# Fitting a minibinder to a mixed surface on Eps15-like 1

How do you cover a greasy patch of protein when charged side chains sit all around it? This site offers alanines, leucines and a tryptophan, which favor being shielded from water, beside acidic and basic residues, which are costly to bury without a polar partner. It lies mostly on helices, with loops at its edges, and belongs to epidermal growth factor receptor substrate 15-like 1 from Paramuricea clavata.

The target sequence, which may be a single domain of that protein, is: MAVSNTTTSLSQLSSGHSALYDNYWRQADVTGSGQLGAEDAARFLKRSSLSDSVLHEIWKLANPLGKSHLDKQGFYVALRLIANAQNGKEVSLLHIASPGPAPNLGEMKISSAVPPLAGDSMGWLIQVSPIYS

The starting design, a 64-residue minibinder, is: NNLKKLIKKIIKKKITFTKANIKFIKYLLREAIKKGDIKQAKKNKKIYKELKKELKILEKLYAQ

A model of the two together, with the target as the first chain:
Amino acid sequence: MAVSNTTTSLSQLSSGHSALYDNYWRQADVTGSGQLGAEDAARFLKRSSLSDSVLHEIWKLANPLGKSHLDKQGFYVALRLIANAQNGKEVSLLHIASPGPAPNLGEMKISSAVPPLAGDSMGWLIQVSPIYS
Amino acid sequence: NNLKKLIKKIIKKKITFTKANIKFIKYLLREAIKKGDIKQAKKNKKIYKELKKELKILEKLYAQ
């Protein structure tokens, strides 16, 4: 059901690749607004090397409510459709909750805007290297 | 008049989506032109033109 992809959980969409999906979201949502506009979506999804026709179809399928932007769930739907397309599978909402391969839009960014360990106490541990201690 | 309000909401939603689709394909069109990919640029431009036409029709319907 093409208009009901909003009922599929983030964990189902990411299919065991949740760290990669979250990293890509943080790279795409540079402002932290929680909303990815159409131009920014096109720019980020083009990193997949899929054809423009496929990317346009993915954008439409990932945005079934007809908004001006993608939220995190819509972006995860787009990533899942990309993973399917990159592996020669049909670009369709029928199989986005099933186990599936990871999408490839380039490397995860470890230095994204949030430190690897949030919170002041864990920051101290990171500054102490094994050599130092 | 509840029906008229519902129809206007549906048209407005289609306008919003069409505008977003235009922005999406416009980016891809610009990139195809930059890369000199003439075949892809023609395909993207056709989609862009169809969406612009659709938007004009939707905006006219909404104004009524």
């Amino acid at each position: 059901m093409a208009v009901s992809n909003t009922t599929t959980s983030l964990s189902q969409l990411s299919s065991g690749h949740s760290a990669l999906y979250d990293n890509y979201w943080r790279q795409a949502d540079v402002t932290g607004s929680g909303q990815l506009g159409a131009e920014d979506a096109a720019r980020f999804l083009k990193r997949s090397s899929l054809s423009d026709s496929v990317l346009h179809e993915i954008w439409k399928l990932a945005n079934p409510l007809g908004k001006s932007h993608l939220d995190k769930q819509g972006f995860y739907v787009a990533l899942r459709l990309i993973a399917n397309a990159q592996n020669g599978k049909e670009v369709s909402l029928l199989h986005i909750a099933s186990p599936g391969p990871a999408p490839n839009l380039g490397e995860m960014k470890i230095s994204s805007a949030v430190p690897p360990l949030a919170g002041d106490s864990m920051g101290w541990l990171i500054q102490v290297s094994p050599i130092y201690s | 008049n509840n029906l008229k309000k519902l129809i206007k909401k549906i048209i407005k939603k289609k306008i919003t989506f069409t505008k977003a689709n235009i922005k999406f394909i416009k980016y891809l069109l610009r990139e195809a032109i930059k890369k000199g990919d003439i075949k892809q640029a023609k395909k993207n431009k056709k989609i862009y033109k169809e969406l612009k036409k659709e938007l004009k029709i939707l905006e006219k319907l909404y104004a009524q």

All structures and binding effects here are computed, and none is measured. Each round makes substitutions in the binder and compares the result with the baseline, the best design up to that point.

## Round 1: N21F and F24L

As a result of N21F and F24L, much of the predicted affinity is lost. In the baseline, the binder's Asn21 hydrogen-bonds to the target's Trp59, while Phe24 lies against the target's Ala38, Ala41, Ala42, Leu55, His56 and Trp59. The variant has no reliable pose, but the chemistry suggests a double cost: phenylalanine cannot keep that hydrogen bond, and leucine offers less surface than the ring it replaces.

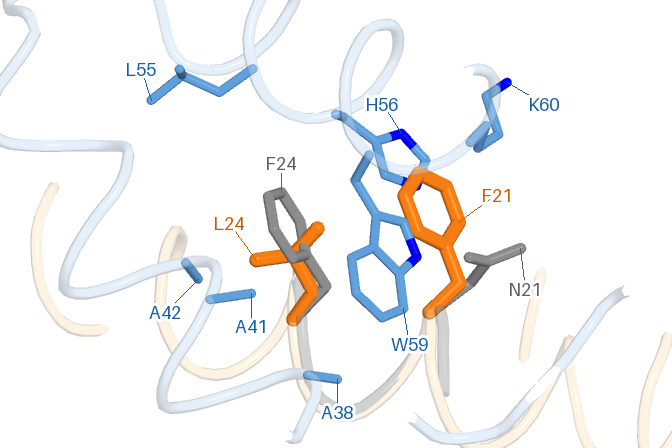
F24L and N21F on the earlier pose near the target's Leu55, His56 and Trp59, with old side chains gray, new ones orange and target residues blue. In every panel, a dashed line is a polar contact in that particular model; the discussion ignores those that don't recur across predictions.

## Round 2: I25M and N44T

Let's talk about I25M and N44T. They help predicted binding, and the variant becomes the baseline. The binder's Ile25 has no steady partner, whereas the longer, flexible Met25 reaches the target's His56. Thr44 keeps the hydrogen bond and packing that Asn44 has with the target's Asp52.

Elsewhere, the binder's Ile47 picks up the target's Ser53, Thr16 loosens from the target's Ser68, and Lys35 is no longer close to the target's similarly charged Lys46. Added packing and reduced repulsion could both contribute, and neither substitution can claim the credit alone.

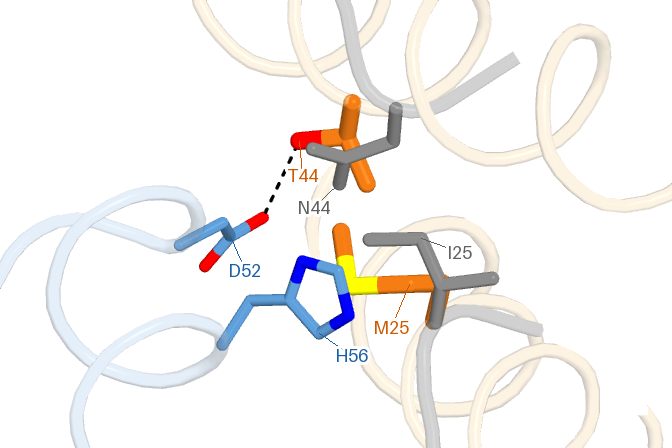
N44T and I25M with the target's Asp52 and His56.

## Round 3: K13R and A20G

Under K13R and A20G, modelled affinity moves sharply downward. The binder's position 13 only skims the target, at Gly66 as lysine and at Leu65 and Gly66 as arginine. Ala20 rests on the target's Ser68, but Gly20 merely brushes Ala38, Trp59 and Ser68. Losing the methyl group plausibly costs both packing and helix stability, and a new contact between the binder's Ile47 and the target's His56 does not compensate.

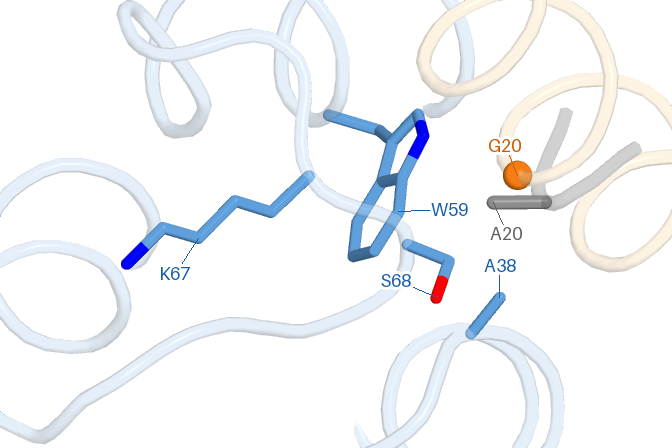
A20G with the target's Ala38, Trp59, Lys67 and Ser68.

## Round 4: Y27D and T44R

Of the two, the baseline and the Y27D/T44R variant, the better predicted binder is the baseline, by far. Its Tyr27 covers the target's Glu39, Ala42 and Arg43, and its Thr44 bonds to Asp52. Aspartate and arginine might look like partners for the target's Arg43 and Asp52, yet no dependable pose emerges. Charge pairing may be a poor replacement for a broad ring and a compact hydrogen bond.

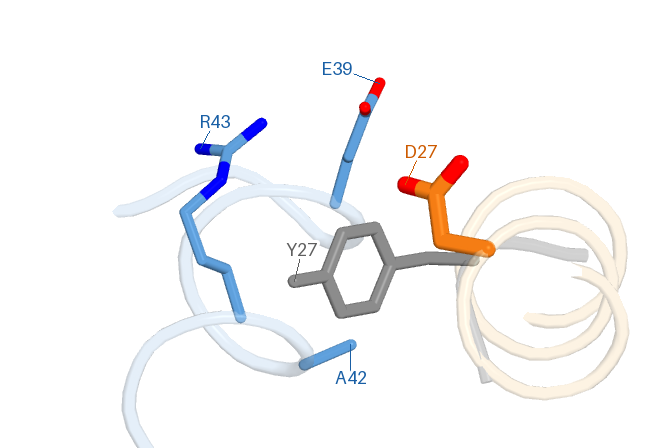
Y27D laid onto the earlier pose beside the target's Glu39, Ala42 and Arg43.

## Round 5: N21T and Q40E

With N21T and Q40E, computed binding improves, and both substitutions join the baseline. The binder's Thr21 preserves the hydrogen bond to the target's Trp59 and also packs against it. Gln40 simply leans on the target's Asp52, whereas Glu40 packs on Ser51 too and hydrogen-bonds to the Asp52 backbone.

That brings two negative charges close together, a cost the added contacts apparently outweigh. Meanwhile, the target's His56 gains the binder's Ile47 as a partner and loses Phe24.

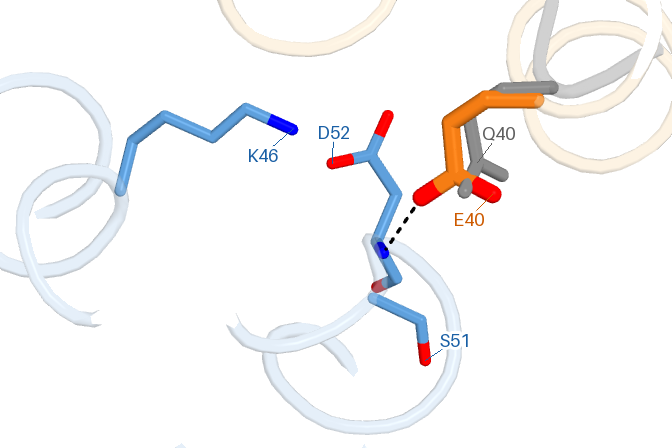
Q40E with the target's Lys46, Ser51 and Asp52.

## Round 6: Y27W and R30L

In the modelled complex, the Y27W/R30L variant binds about as favorably as the baseline, which stays. The binder's Trp27 keeps the tyrosine's contacts with the target's Ala42 and Arg43 but trades Glu39 for Lys46. Leu30 gives up Arg30's salt bridge to the target's Glu39, while the binder's Glu40 forms one with Lys46. Either these changes offset each other or each matters little.

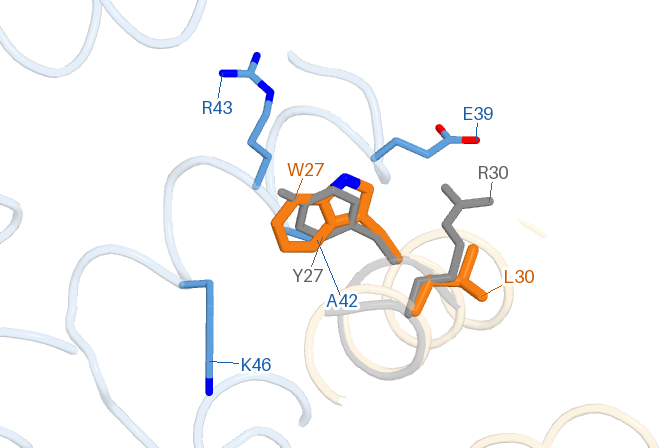
Y27W and R30L with the target's Glu39, Ala42, Arg43 and Lys46.

## Round 7: F17N and T21Y

F17N and T21Y bring a large loss of predicted affinity. The binder's Phe17 spans the target's Trp59, Lys60, Asn63 and Gly66, but Asn17 retains only Gly66. Tyr21 looks well connected, packing on the target's His56, Trp59 and Lys60 and hydrogen-bonding to His56, including its backbone. Still, the bond to Trp59 is gone, as is the binder's Ile47 contact with Ser53. A ring at 21 seems unable to make up for these losses.

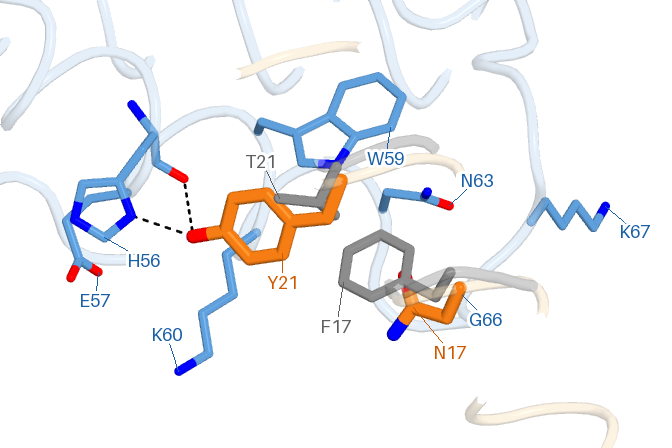
F17N and T21Y with target residues including His56, Trp59, Lys60, Asn63 and Gly66.

## Round 8: L28Q and T44Y

Next come L28Q and T44Y, which badly hurt predicted binding. In the baseline, the binder's Leu28 nestles among the target's Ala42, Lys46, Asp52 and Leu55, and Thr44 also meets Asp52. The variant cannot be placed with confidence. Glutamine would put a polar group in a partly greasy spot, and tyrosine may be too large for threonine's place.

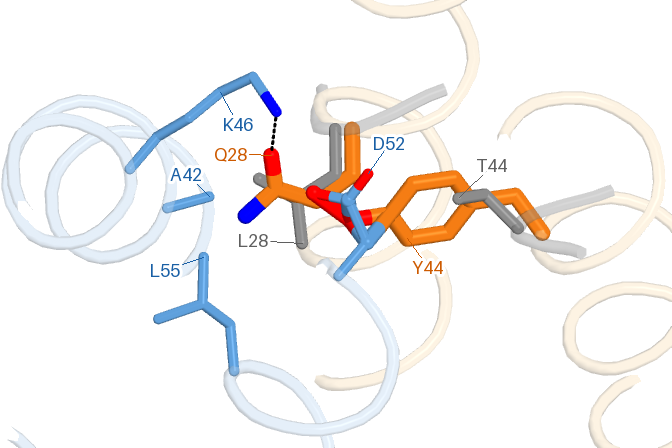
L28Q and T44Y with the target's Ala42, Lys46, Asp52 and Leu55.

## Round 9: T16I and T21S

Under T16I and T21S, computed affinity hardly moves, and the baseline is kept. The binder's position 16 grazes the target's Ser68 with either side chain. Ser21 loses threonine's packing on the target's Trp59 but holds the hydrogen bond, suggesting that a small polar group matters more here than the extra methyl.

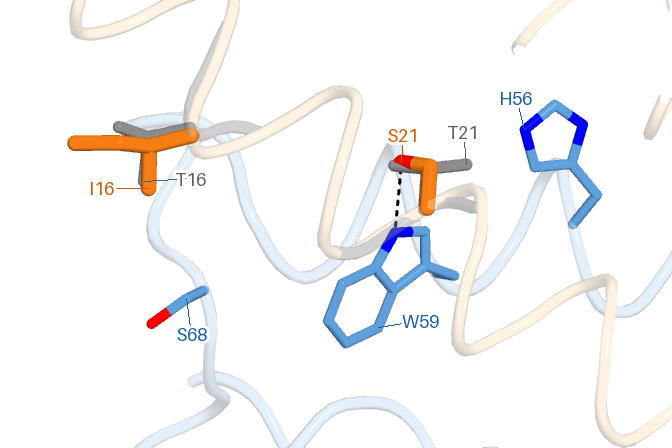
T21S and T16I with the target's His56, Trp59 and Ser68.

## Round 10: A20M and E40A

Between the baseline and the A20M/E40A variant, the prediction favors the baseline. The binder's Met20 adds the target's Ala38 to the existing Ser68 contact. Ala40, however, loses all steady contact, including glutamate's hydrogen bond to the target's Asp52 backbone. Removing the like-charge pair is evidently not enough, though methionine's bulk may share the blame.

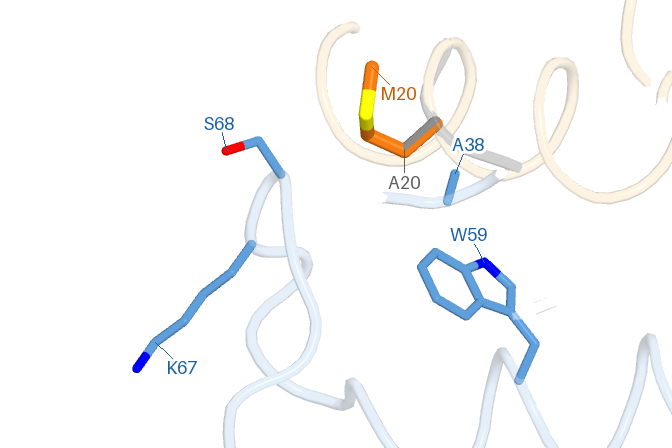
A20M with the target's Ala38, Trp59 and Ser68, the old binder laid onto the new pose.

## Round 11: Y27K and E40N

For Y27K and E40N, the predicted consequence is much worse binding. No trustworthy pose is found, so only the old contacts can guide us. Lysine removes the binder's ring from the target's Glu39, Ala42 and Arg43 and could put a positive charge near that arginine. Asparagine, shorter than glutamate, may fall short of the target's Asp52 backbone.

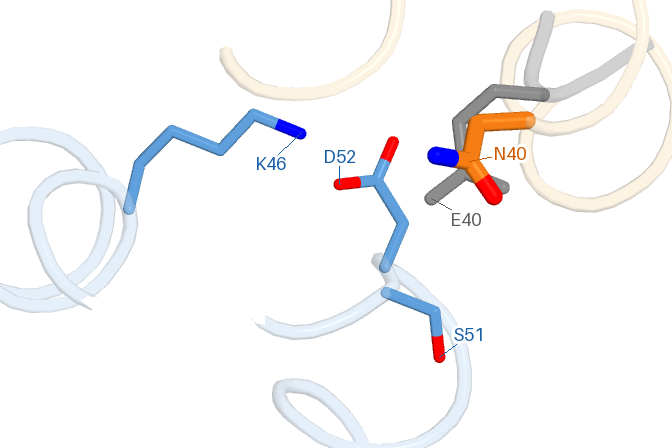
E40N laid onto the earlier pose near the target's Lys46, Ser51 and Asp52.

## Round 12: M25L and E40I

When modelled with the target, the M25L/E40I variant binds less favorably than the baseline. The binder's Leu25 packs on the target's His56, as methionine does. Ile40 has no side-chain hydrogen bond to offer, loses the target's Ser51 and scarcely reaches Asp52. Position 40 is thus the likelier cause, in keeping with round 10.

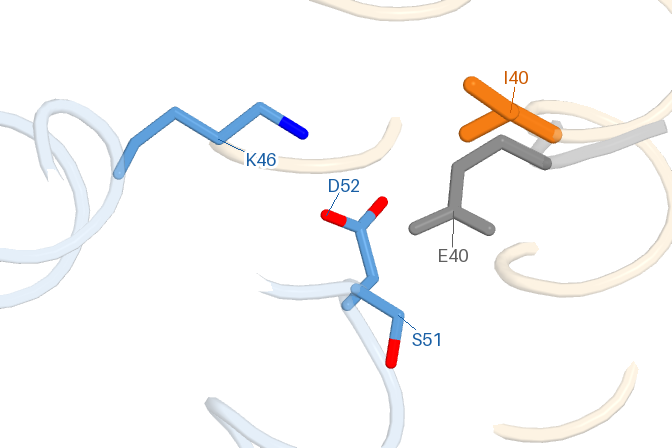
E40I with the target's Lys46, Ser51 and Asp52.

## Round 13: F24W and L51F

As a result of F24W and L51F, predicted affinity falls steeply. The binder's Trp24 keeps phenylalanine's contacts with the target's Ala38, Ala41, Ala42, Leu45, Leu55 and Trp59, and adds His56. Phe51 also packs on His56, which Leu51 only grazes. Although the binder's Phe17 loses the target's Lys60, the contacts do not explain so large a drop. Crowding by the bigger rings is one possibility.

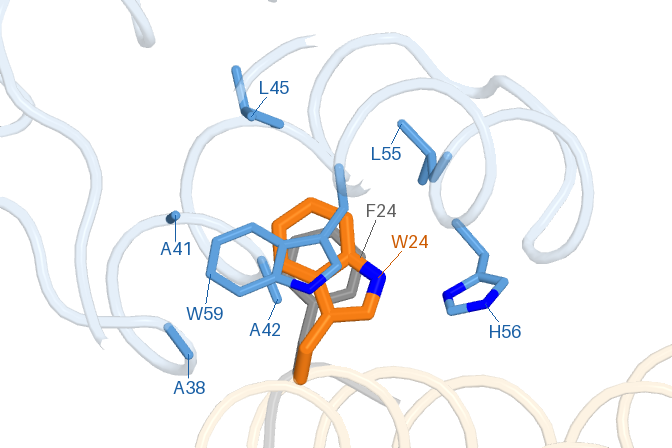
F24W with target residues including Ala38, Leu45, Leu55, His56 and Trp59.

## Round 14: F17I and F24P

Consider F17I and F24P, which severely hurt modelled binding. Of their former target partners, the binder's Ile17 keeps only Gly66, and Pro24 only Ala38 and Trp59. Proline also tends to disrupt a helix. The binder's Ala20 shifts from the target's Ser68 to Gly66, and its backbone replaces Thr21 in bonding to Trp59. A new salt bridge from Glu40 to the target's Lys46 appears small recompense for losing both rings.

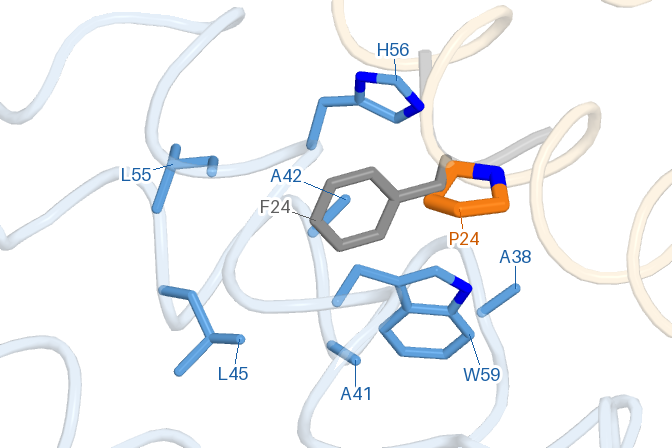
F24P with target residues including Ala38, Ala42, Leu55 and Trp59.

## Round 15: F17Q and F24H

Under F17Q and F24H, expected affinity moves far downward, and the complex has no convincing pose. Both of the binder's phenylalanines flanking the target's Trp59 become polar. Histidine is still a ring, but its nitrogens would probably find few partners among the target's alanines and leucines.

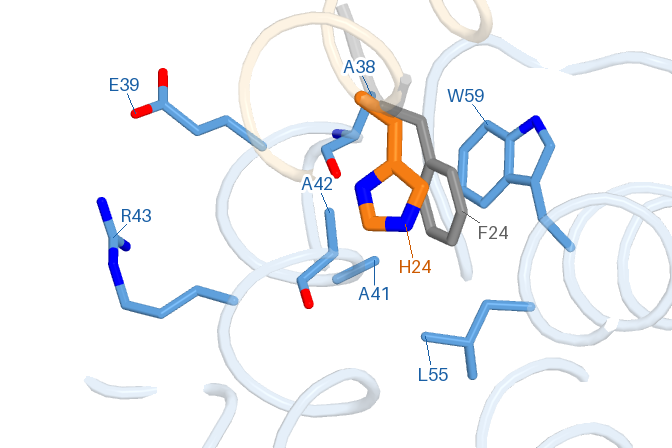
F24H laid onto the earlier pose near the target's Ala38, Ala42, Leu55 and Trp59.

## Round 16: F24Y and T44L

Against the F24Y/T44L variant, the baseline is much the better predicted binder. The binder's Tyr24 hydrogen-bonds to the backbone of the target's Leu55 but loses Leu45. Leu44 still touches the target's Asp52, without threonine's hydrogen bond. The binder's Thr16 regains Ser68, while Leu28, Glu40 and Ile47 lose the target's Lys46, Ser51 and Ser53, respectively. The added hydroxyl may shift the fit, or the aspartate may miss its polar partner.

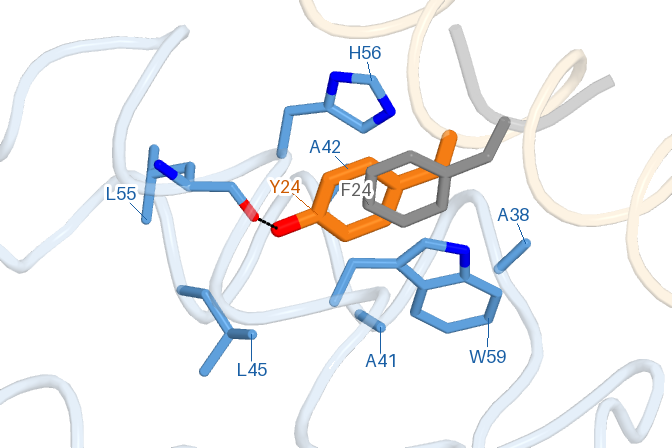
F24Y with target residues including Ala41, Leu45, Leu55 and Trp59.

## Round 17: F24W and L28W

With F24W and L28W, computed binding worsens greatly. The binder's Phe24 and Leu28 sit a helical turn apart and share the target's Ala42 and Leu55. Two tryptophans probably overfill that space, though the variant's pose is too uncertain to show it.

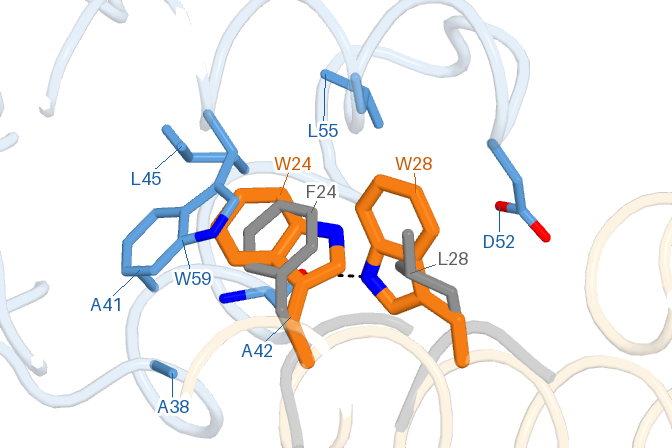
F24W and L28W laid onto the earlier pose near the target's Ala42, Asp52, Leu55 and Trp59.

## Round 18: T16I and R30K

The T16I/R30K variant is modelled to bind about as well as the baseline, which stays. The binder's Ile16 remains peripheral, brushing the target's Gly66 as well as Ser68. Lys30 keeps the positive charge but loses the salt bridge to the target's Glu39. Together with round 6, this suggests the bridge contributes little.

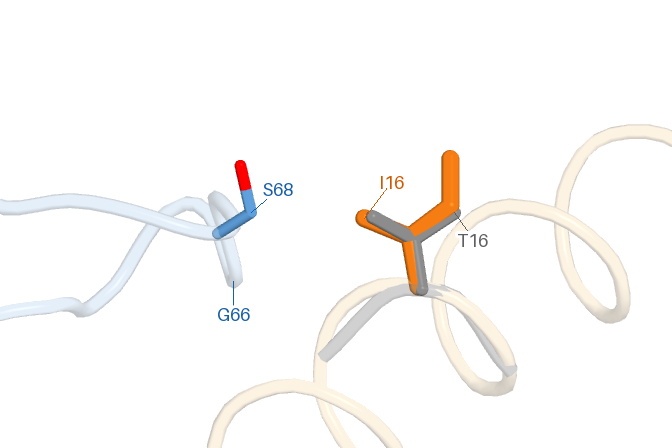
T16I with the target's Gly66 and Ser68.

## Round 19: A20L and K35R

As a result of A20L and K35R, predicted affinity is lost. The binder's Leu20 packs on the target's Ser68, gaining no partner that alanine lacks. Arg35 brings its positive charge close to the target's Lys46, which Lys35 hardly touches. Repulsion or unhelpful bulk could explain the decline, despite a new contact between the binder's Met25 and the target's Asp52.

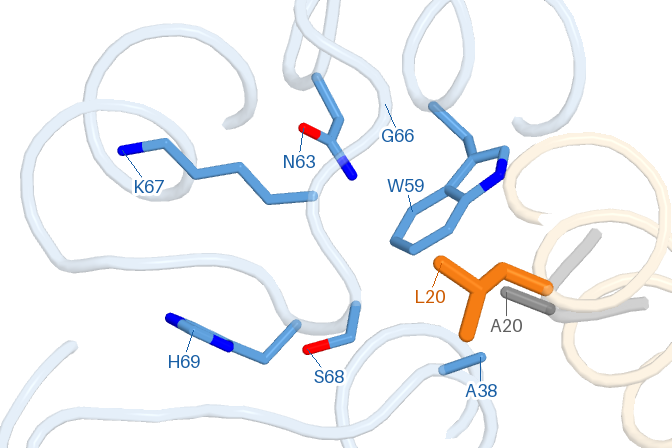
A20L with target residues including Ala38, Trp59, Gly66 and Ser68.

## The final design

The best design is the round 5 baseline, carrying N21T, I25M, Q40E and N44T. It is predicted to bind far better than the start, with a confidently modelled interface.

Its sequence is: NNLKKLIKKIIKKKITFTKATIKFMKYLLREAIKKGDIKEAKKTKKIYKELKKELKILEKLYAQ

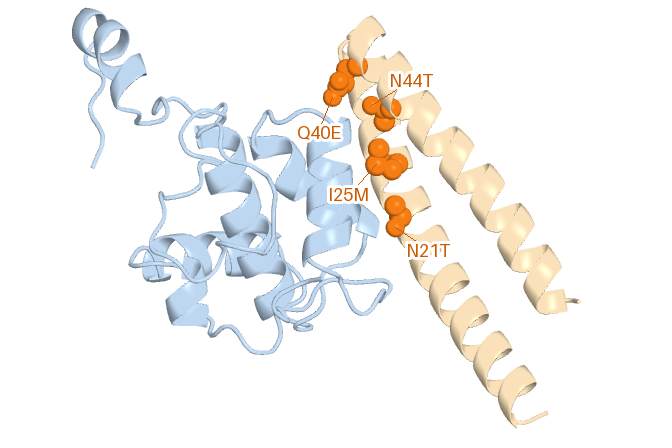
The whole final complex, with the target pale blue, the binder pale orange and side chains that differ from the start as orange spheres.

## What this target wants

Because substitutions come in pairs, preferences at single positions are inferences. The predictions favor a nonpolar core on the binder's first helix: Phe24 against the target's alanines, leucines and Trp59, with Phe17 on one side and Leu28 on the other. Every variant replacing one of these fares far worse, whether the newcomer is smaller, larger or more polar.

Around that core, they favor alanine at binder position 20, a small hydrogen-bonding residue such as threonine or serine at 21, methionine at 25 against the target's His56, and tyrosine or tryptophan at 27. On the second helix, Glu40 and Thr44 supply hydrogen bonds to the target's Asp52, while Ile47 packs on Ser53 and His56. Positions 16 and 30 appear forgiving.

The predictions argue against rings at 21, charges at 27, glycine or bulk at 20, nonpolar or shortened side chains at 40, larger ones at 44, and positive charge near the target's Lys46. Above all, they favor side chains that fit the space, since extra contacts alone do not ensure better modelled binding.